The starting design is an antibody Fv directed at HigB, the mRNA-degrading endonuclease of a Pseudomonas HigAB toxin-antitoxin module, and it sits mostly against the target's strands. All structures and changes in binding described here come from computation, not experiment.

Target sequence: MHLLGRDKLGPLKGRDKGLDKWIVSWVSEVIHASWNDSADLLAQFPKAQQIASGIFRFCVVTGNYMIEVRVAFPQRVALITTLITIEESNGH

Starting design: VH: EVQLVESGGGLVQPGGSLRLSCAASGFTVRDYAMHWVRQAPGKGLEWVASIDIIIGYIYYADSVKGRFTISADTSKNTAYLQMNSLRAEDTAVYYCARGSAPRPNRLEYWGQGTLVTVSS VL: DIQMTQSPSSLSASVGDRVTITCRASQSINNNLAWYQQKPGKAPKLLIYSASSLQSGVPSRFSGSRSGTDFTLTISSLQPEDFATYYCQQEWSEPVTFGQGTKVEIK

The two are predicted to dock like this:
């Protein structure tokens, strides 16, 4: 996929070594993916959530962030639109 | 401040052509989905067409497909609707609308509209 | 295509009344529903997005809710400036589709 909008990941960079490694791996997986439809995407990323037609949220390894991506399958474009910060709730 | 200003509406005979313009300010048209939505007198809202330059897609309502062409000129920060083979049922106020950044089909900002009248 | 069935087509109400407008999607759209207000001679204005989120500058008397494919716009205490036509719209996919509209009139 042609991955666009990578500048939206700027707030995550340099915070944690594990997070930095996850971002590099995730970016590589998306760039090398050839998804024809949402089923291909969800097969590779089974924890991803489809929010709307062509819009997906990916859980970042820490669970504190989600990356929202707009995917145009015929054009083979993946556009990062939003970085979502989730309040820490795991200790309820 | 986000603004959308439509122009190019008017009176035209059936089978005629018009080109509508949507001049945008406060944002770059390249970065958002741009839409045309029309409203016939006393009727509801009808989506007409969409363009998204970054994703590289264009969509049309079935009622206008093959007759209307949506385009954009990033150097002028303007979207267009070329309307050909106009019919009486195309008579409406035509609104330009901008999608939101996270949701292309959330029509966050609207222009004030331009009236197109197709009559003999 | 996703059809949006809006009801009622019109209603009459007094200032201070609680007003409820409903919209049904022909298929699952998750929470991808917007509500717009339109006054005569004016462009539509976004009120609510994602079924229940208020757009910036919208008064808190407006609220939205979802039950499956059924969506509701509620005005808790109708004000004079709220007499308008309201449209639902699905945000899920193209073609973009609207409900037929609900005209809220002075009783």
């Amino acid at each position: 996929m042609h991955l666009l909008g990578r500048d939206k990941l700027g707030p995550l960079k340099g915070r944690d070594k594990g997070l930095d490694k996850w971002i590099v791996s995730w970016v590589s997986e998306v760039i090398h993916a050839s998804w024809n439809d949402s089923a291909d995407l969800l097969a590779q990323f089974p924890k991803a959530q489809q929010i709307a037609s062509g819009i997906f949220r990916f859980c970042v390894v820490t669970g504190n962030y989600m990356i929202e991506v707009r995917v145009a399958f015929p054009q083979r474009v993946a556009l990062i639109t939003t970085l979502i910060t989730i309040e820490e709730s795991n200790g309820h | 401040e986000v603004q959308l200003v439509e122009s190019g509406g008017g009176l035209v005979q059936p089978g005629g052509s018009l080109r509508l313009s949507c001049a945008a300010s406060g944002f770059t048209v390249r970065d958002y989905a741009m839409h045309w939505v029309r409203q016939a007198p006393g009727k509801g809202l009808e989506w007409v067409a969409s363009i998204d330059i970054i994703i590289g897609y264009i969509y049309y309502a079935d009622s206008v497909k093959g007759r209307f062409t949506i385009s954009a000129d990033t150097s002028k920060n303007t979207a267009y609707l070329q309307m050909n083979s106009l019919r009486a049922e195309d008579t409406a106020v035509y609104y330009c609308a901008r999608g939101s950044a996270p949701r292309p089909n959330r029509l966050e900002y609207w222009g004030q509209g331009t009236l197109v009248t197709v009559s003999s | 295509d996703i059809q949006m069935t809006q009801s009622p087509s019109s209603l009459s109400a007094s200032v201070g009344d609680r007003v409820t407008i409903t919209c049904r999607a022909s298929q699952s759209i998750n929470n991808n529903l917007a509500w717009y207000q339109q006054k005569p001679g004016k462009a539509p204005k976004l009120l609510i997005y994602s079924a229940s989120s208020l757009q910036s500058g919208v008064p808190s008397r407006f609220s939205g809710s979802r039950s499956g494919t059924d969506f509701t716009l509620t005005i808790s205490s109708l004000q004079p400036e709220d007499f308008a036509t309201y449209y639902c719209q699905q945000e899920w996919s193209e073609p973009v589709t609207f409900g037929q509209g609900t005209k809220v009139e002075i009783k």

Numbering runs sequentially along each chain. In CDR-H2, heavy-chain D52 forms a salt bridge with target R70, heavy-chain I54 rests on target L79, and heavy-chain I55 lies against target R70, A72, V77 and L79. In CDR-H3, heavy-chain R103 pairs with target E68 and heavy-chain P104 leans on target R70. Light-chain N32 hydrogen-bonds to the backbone of target I51, while light-chain W92 covers target Q50 to S53 and makes a backbone hydrogen bond with S53. Each mutant is built on the best design so far, the incumbent, and compared with it.

The first mutant is heavy-chain S100E, at a CDR-H3 serine with no lasting target contact. The predictions suggest it may render the binder more potent, and it becomes the incumbent. The glutamate makes no lasting contact either, so the interface does not explain the gain.

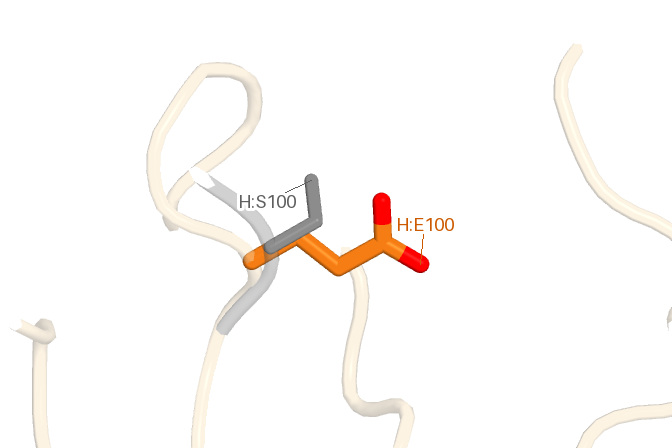
Heavy-chain S100E has no target residue near enough to draw; close-ups show the old side chain in gray, the new one in orange and target residues in blue. Throughout, dashed lines are the polar contacts of just the one model drawn; a bond that most other predictions lack is treated as absent in the text.

Light-chain N30P replaces a CDR-L1 asparagine that grazes target Q50 and I51. Predicted affinity turns out lower, and the mutation is dropped. Proline loses those light touches, and its constrained backbone may also suit the loop poorly.

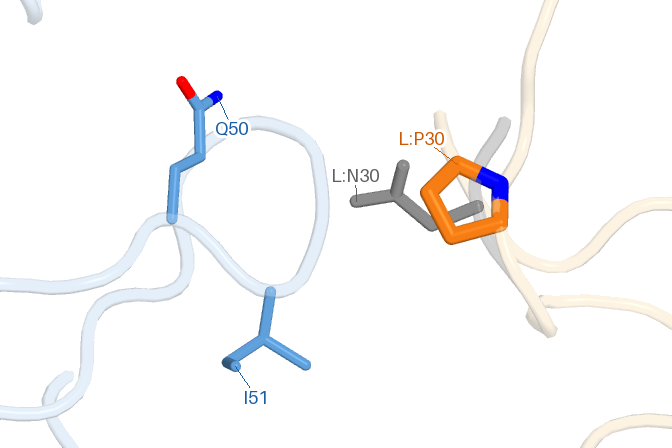
Light-chain N30P with target Q50 and I51.

Heavy-chain I55R puts a long, positive side chain where isoleucine lies against target R70, A72 and L79. Introducing it sharply lowers predicted affinity, and it is discarded. No reliable placement emerges for the complex. Arginine plausibly suits neither the largely nonpolar patch nor the positive charge of target R70.

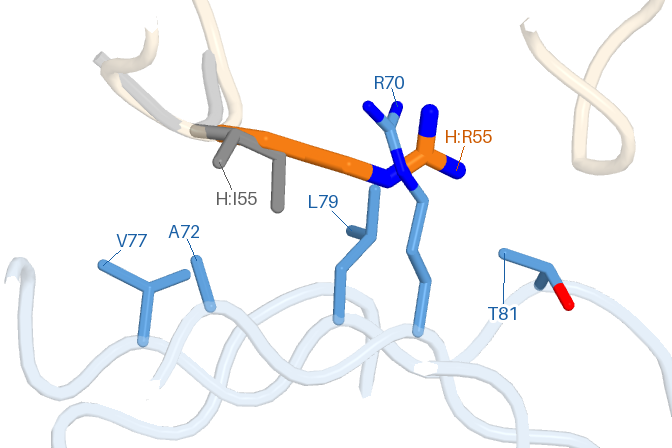
Heavy-chain I55R, overlaid on the earlier design's pose, with target R70, A72, V77, L79 and T81.

Light-chain N32L changes the CDR-L1 residue that hydrogen-bonds to the backbone of target I51. It may render the binder less potent, by the prediction, so asparagine stays. Leucine rests against target A52 but cannot make the hydrogen bond, and the nonpolar contact is apparently a poor exchange.

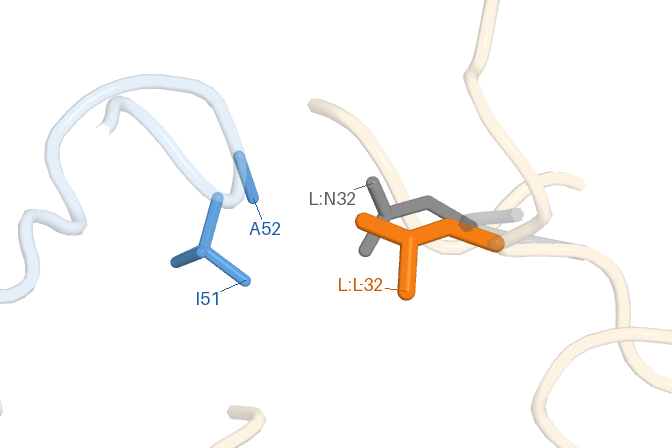
Light-chain N32L with target I51 and A52.

Heavy-chain R103Y replaces an arginine that touches target I55 and pairs with target E68, while lying near the like charge of target R57. Computed affinity turns out much lower, and the incumbent stands. Tyrosine contacts target I51 and I55 and hydrogen-bonds to R57 and E68, which looks attractive on paper. The likely lesson is that the salt bridge is worth more than these contacts and the relief of repulsion together.

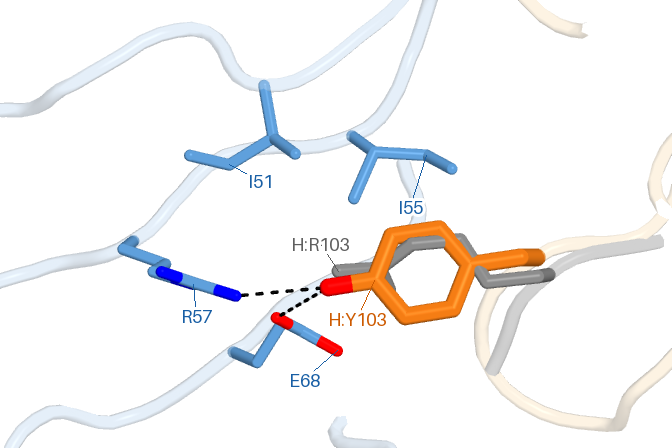
Heavy-chain R103Y with target I51, I55, R57 and E68.

Light-chain N32F tries an aromatic ring in place of the asparagine bonded to the target I51 backbone. Introducing it greatly reduces predicted affinity, and it is set aside. The mutant has no dependable modelled pose. Like leucine, phenylalanine forfeits the hydrogen bond, and its extra bulk may account for the steeper fall.

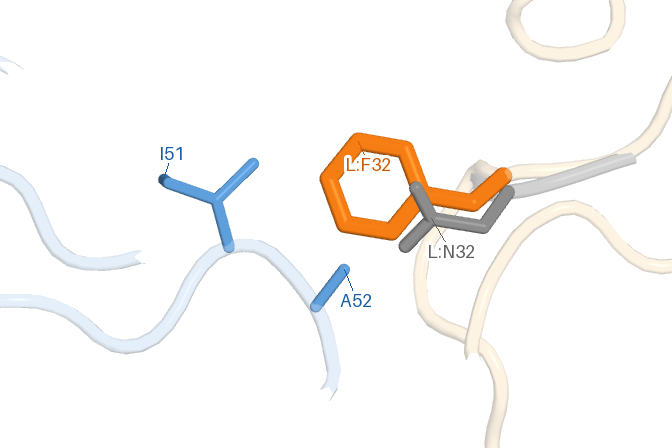
Light-chain N32F, overlaid on the earlier design's pose, with target I51 and A52.

Heavy-chain G56Q adds a side chain to a CDR-H2 glycine that only brushes target Q75, a helix residue. It is expected to leave the binder about equally potent, so the incumbent is unchanged. A backbone hydrogen bond to target Q75 appears, but seems to bring little net benefit.

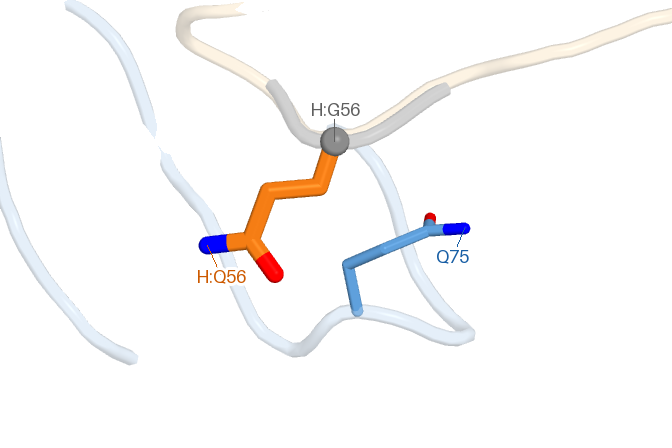
Heavy-chain G56Q with target Q75.

Heavy-chain G56M+Y57T changes that glycine together with the adjacent tyrosine, which skims target R70 and Q75. Predicted affinity turns out higher, and both mutations join S100E in the incumbent. Methionine makes a backbone hydrogen bond to target Q75 and also lies against it, while threonine lightly touches target A72 and Q75. Heavy-chain I55 gains target V71 and loses L79. The loop may be seating better, though this mutant cannot divide the credit between its mutations.

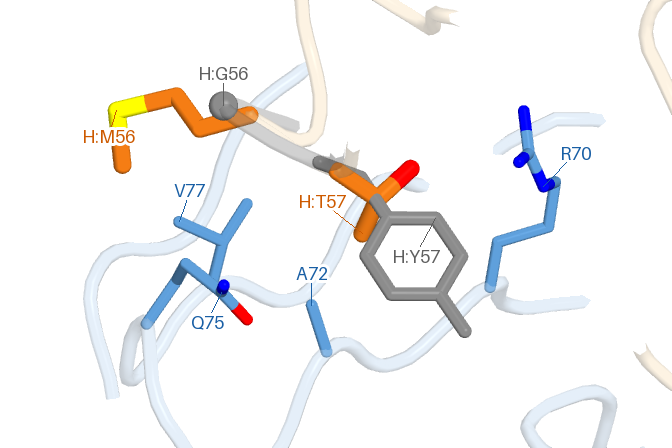
Heavy-chain G56M+Y57T with target R70, A72, Q75 and V77.

Heavy-chain I55W enlarges the isoleucine, which now meets target R70, V71, A72 and V77. The mutation may render the binder far less potent, according to the model, and is not kept. The new contacts are uncertain because the pose is unreliable. Tryptophan is hydrophobic too, so its size or shape is the probable obstacle.

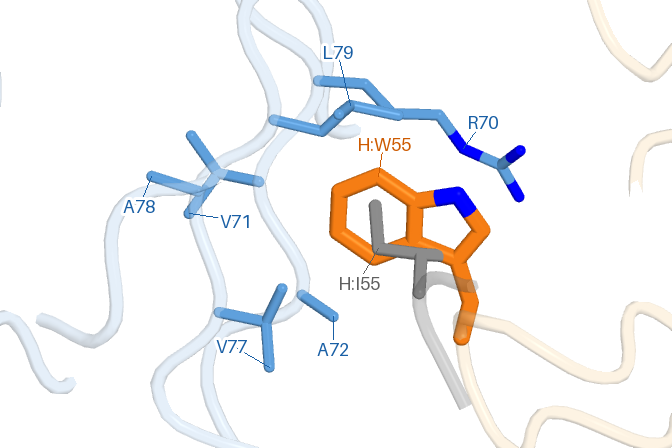
Heavy-chain I55W with target R70, V71, A72, V77, A78 and L79.

Heavy-chain P104F replaces the CDR-H3 proline that leans on target R70. Modelled affinity turns out much lower, so proline remains. Phenylalanine still meets target R70, but its neighbours rearrange. Heavy-chain I55 trades target V71 and A72 for L79, and heavy-chain R103 picks up target A52 and I55 while moving away from R57. Proline may hold a loop shape that the rest of the interface depends on.

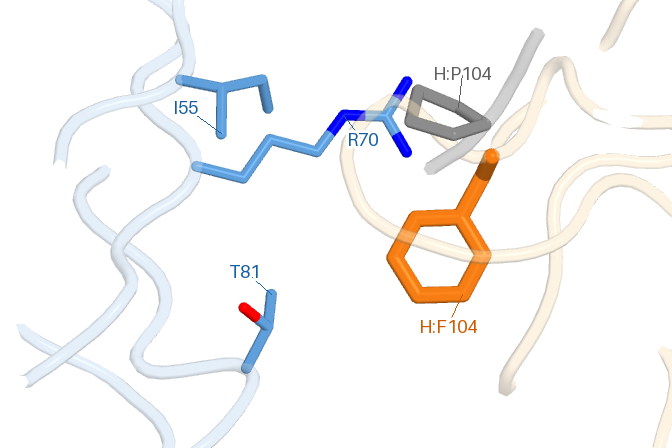
Heavy-chain P104F with target I55, R70 and T81.

Heavy-chain T57Y restores the original tyrosine in place of a threonine that grazes target A72 and Q75, leaving heavy-chain M56 intact. Introducing it lowers predicted affinity, and threonine is retained. Tyrosine again skims target R70 and Q75, and heavy-chain I55 switches from target V71 back to L79. Threonine therefore contributes alongside the methionine, perhaps because a smaller residue lets the loop settle. The separate value of methionine remains unresolved.

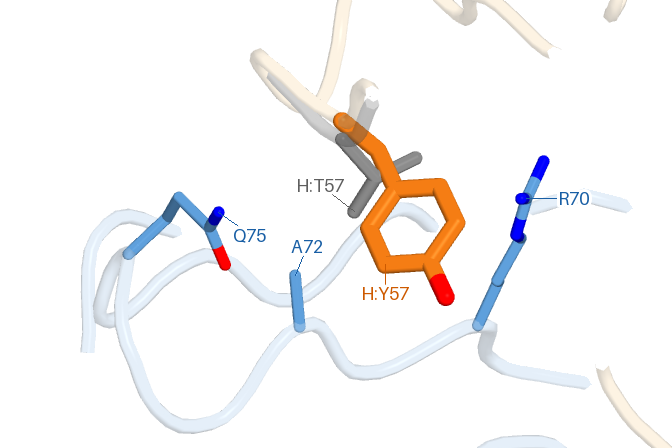
Heavy-chain T57Y with target R70, A72 and Q75.

Heavy-chain I55D puts a short acid at the position touching target R70, V71, A72 and V77. The prediction is a far less potent binder, and isoleucine stays. No trustworthy pose is found, despite the prospect of pairing with target R70. With arginine and tryptophan also faring badly, the patch appears to need a nonpolar side chain of moderate size.

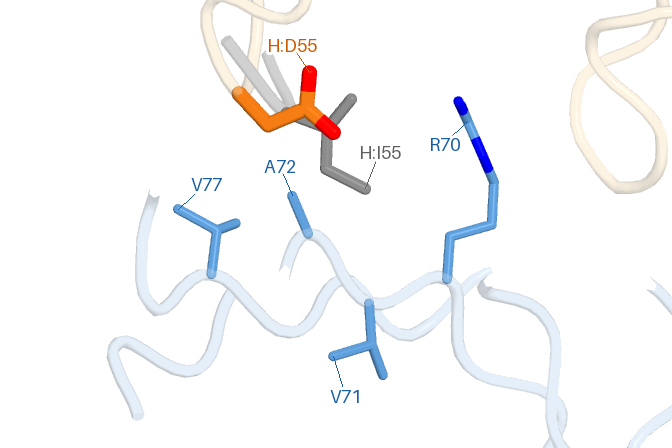
Heavy-chain I55D, overlaid on the earlier design's pose, with target R70, V71, A72 and V77.

Heavy-chain P104I offers a branched aliphatic residue in place of the proline against target R70. Computed affinity turns out far lower, and the mutation is rejected. Isoleucine keeps that contact, but target R70 now forms its salt bridge with light-chain E94 instead of heavy-chain D52. Heavy-chain I55 again exchanges target V71 and A72 for L79. Touching R70 is evidently insufficient, which fits a structural role for proline.

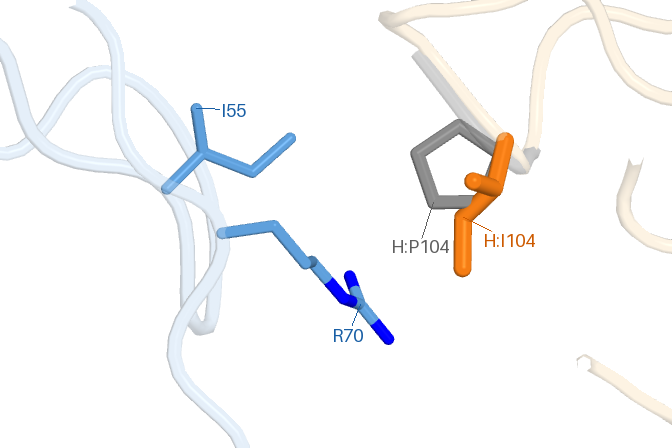
Heavy-chain P104I with target I55 and R70.

Heavy-chain P104D swaps the same proline for a negative charge beside target R70. Introducing it cuts predicted affinity steeply, and the incumbent holds. The binder cannot be placed with any certainty. Aromatic, aliphatic and acidic replacements all lose heavily, suggesting that proline's compact ring and backbone constraint are what count.

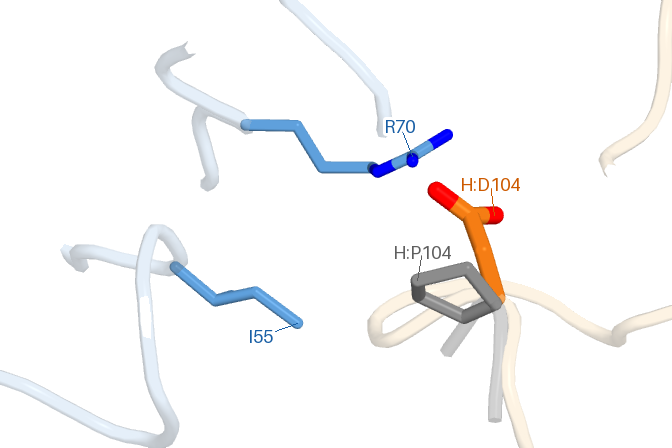
Heavy-chain P104D, overlaid on the earlier design's pose, with target I55 and R70.

Heavy-chain P102T changes another CDR-H3 proline, which makes only glancing contact with target I55, E68, R70, T81 and T82. In the predictions it may render the binder more potent, and it is carried forward. Threonine brushes the same residues, so the contacts leave the gain unexplained. A freer backbone or the added hydroxyl might help.

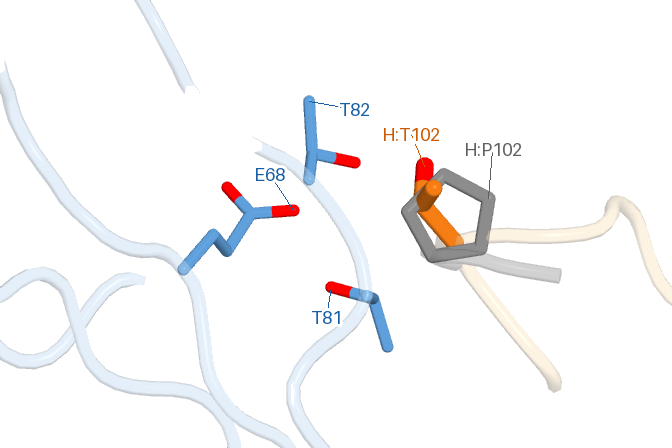
Heavy-chain P102T with target E68, T81 and T82.

The best design overall carries heavy-chain G56M+Y57T+S100E+P102T and the original light chain. Its modelled interface is well defined, and it is predicted to bind far better than the starting design.

Final design: VH: EVQLVESGGGLVQPGGSLRLSCAASGFTVRDYAMHWVRQAPGKGLEWVASIDIIIMTIYYADSVKGRFTISADTSKNTAYLQMNSLRAEDTAVYYCARGEATRPNRLEYWGQGTLVTVSS VL: DIQMTQSPSSLSASVGDRVTITCRASQSINNNLAWYQQKPGKAPKLLIYSASSLQSGVPSRFSGSRSGTDFTLTISSLQPEDFATYYCQQEWSEPVTFGQGTKVEIK

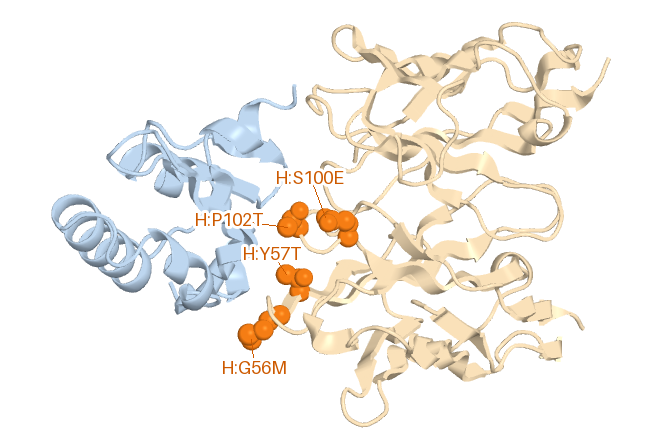
The final complex, with the target in pale blue, the binder in pale orange and side chains that differ from the start as orange spheres.

The predictions favor a binder organized around target R70, with heavy-chain D52 supplying a salt bridge and heavy-chain I55 and P104 lying against it. They favor a medium-sized hydrophobe at heavy-chain 55, where the final isoleucine also meets target V77, and proline at heavy-chain 104. Target E68 is best served by the positive charge of heavy-chain R103, even with target R57 nearby, and the target I51 backbone by a small hydrogen-bonding residue such as light-chain N32. Heavy-chain D52, heavy-chain I54 on target L79 and light-chain W92 by target Q50, A52 and S53 persist in the final interface, but their importance is untested.

The predicted gains lie around this core: heavy-chain M56 with T57 near target Q75, and heavy-chain E100 and T102 in CDR-H3. The same predictions argue against charge or great bulk at heavy-chain 55, replacing heavy-chain P104, tyrosine at heavy-chain 57 or 103, hydrophobes at light-chain 32 and proline at light-chain 30.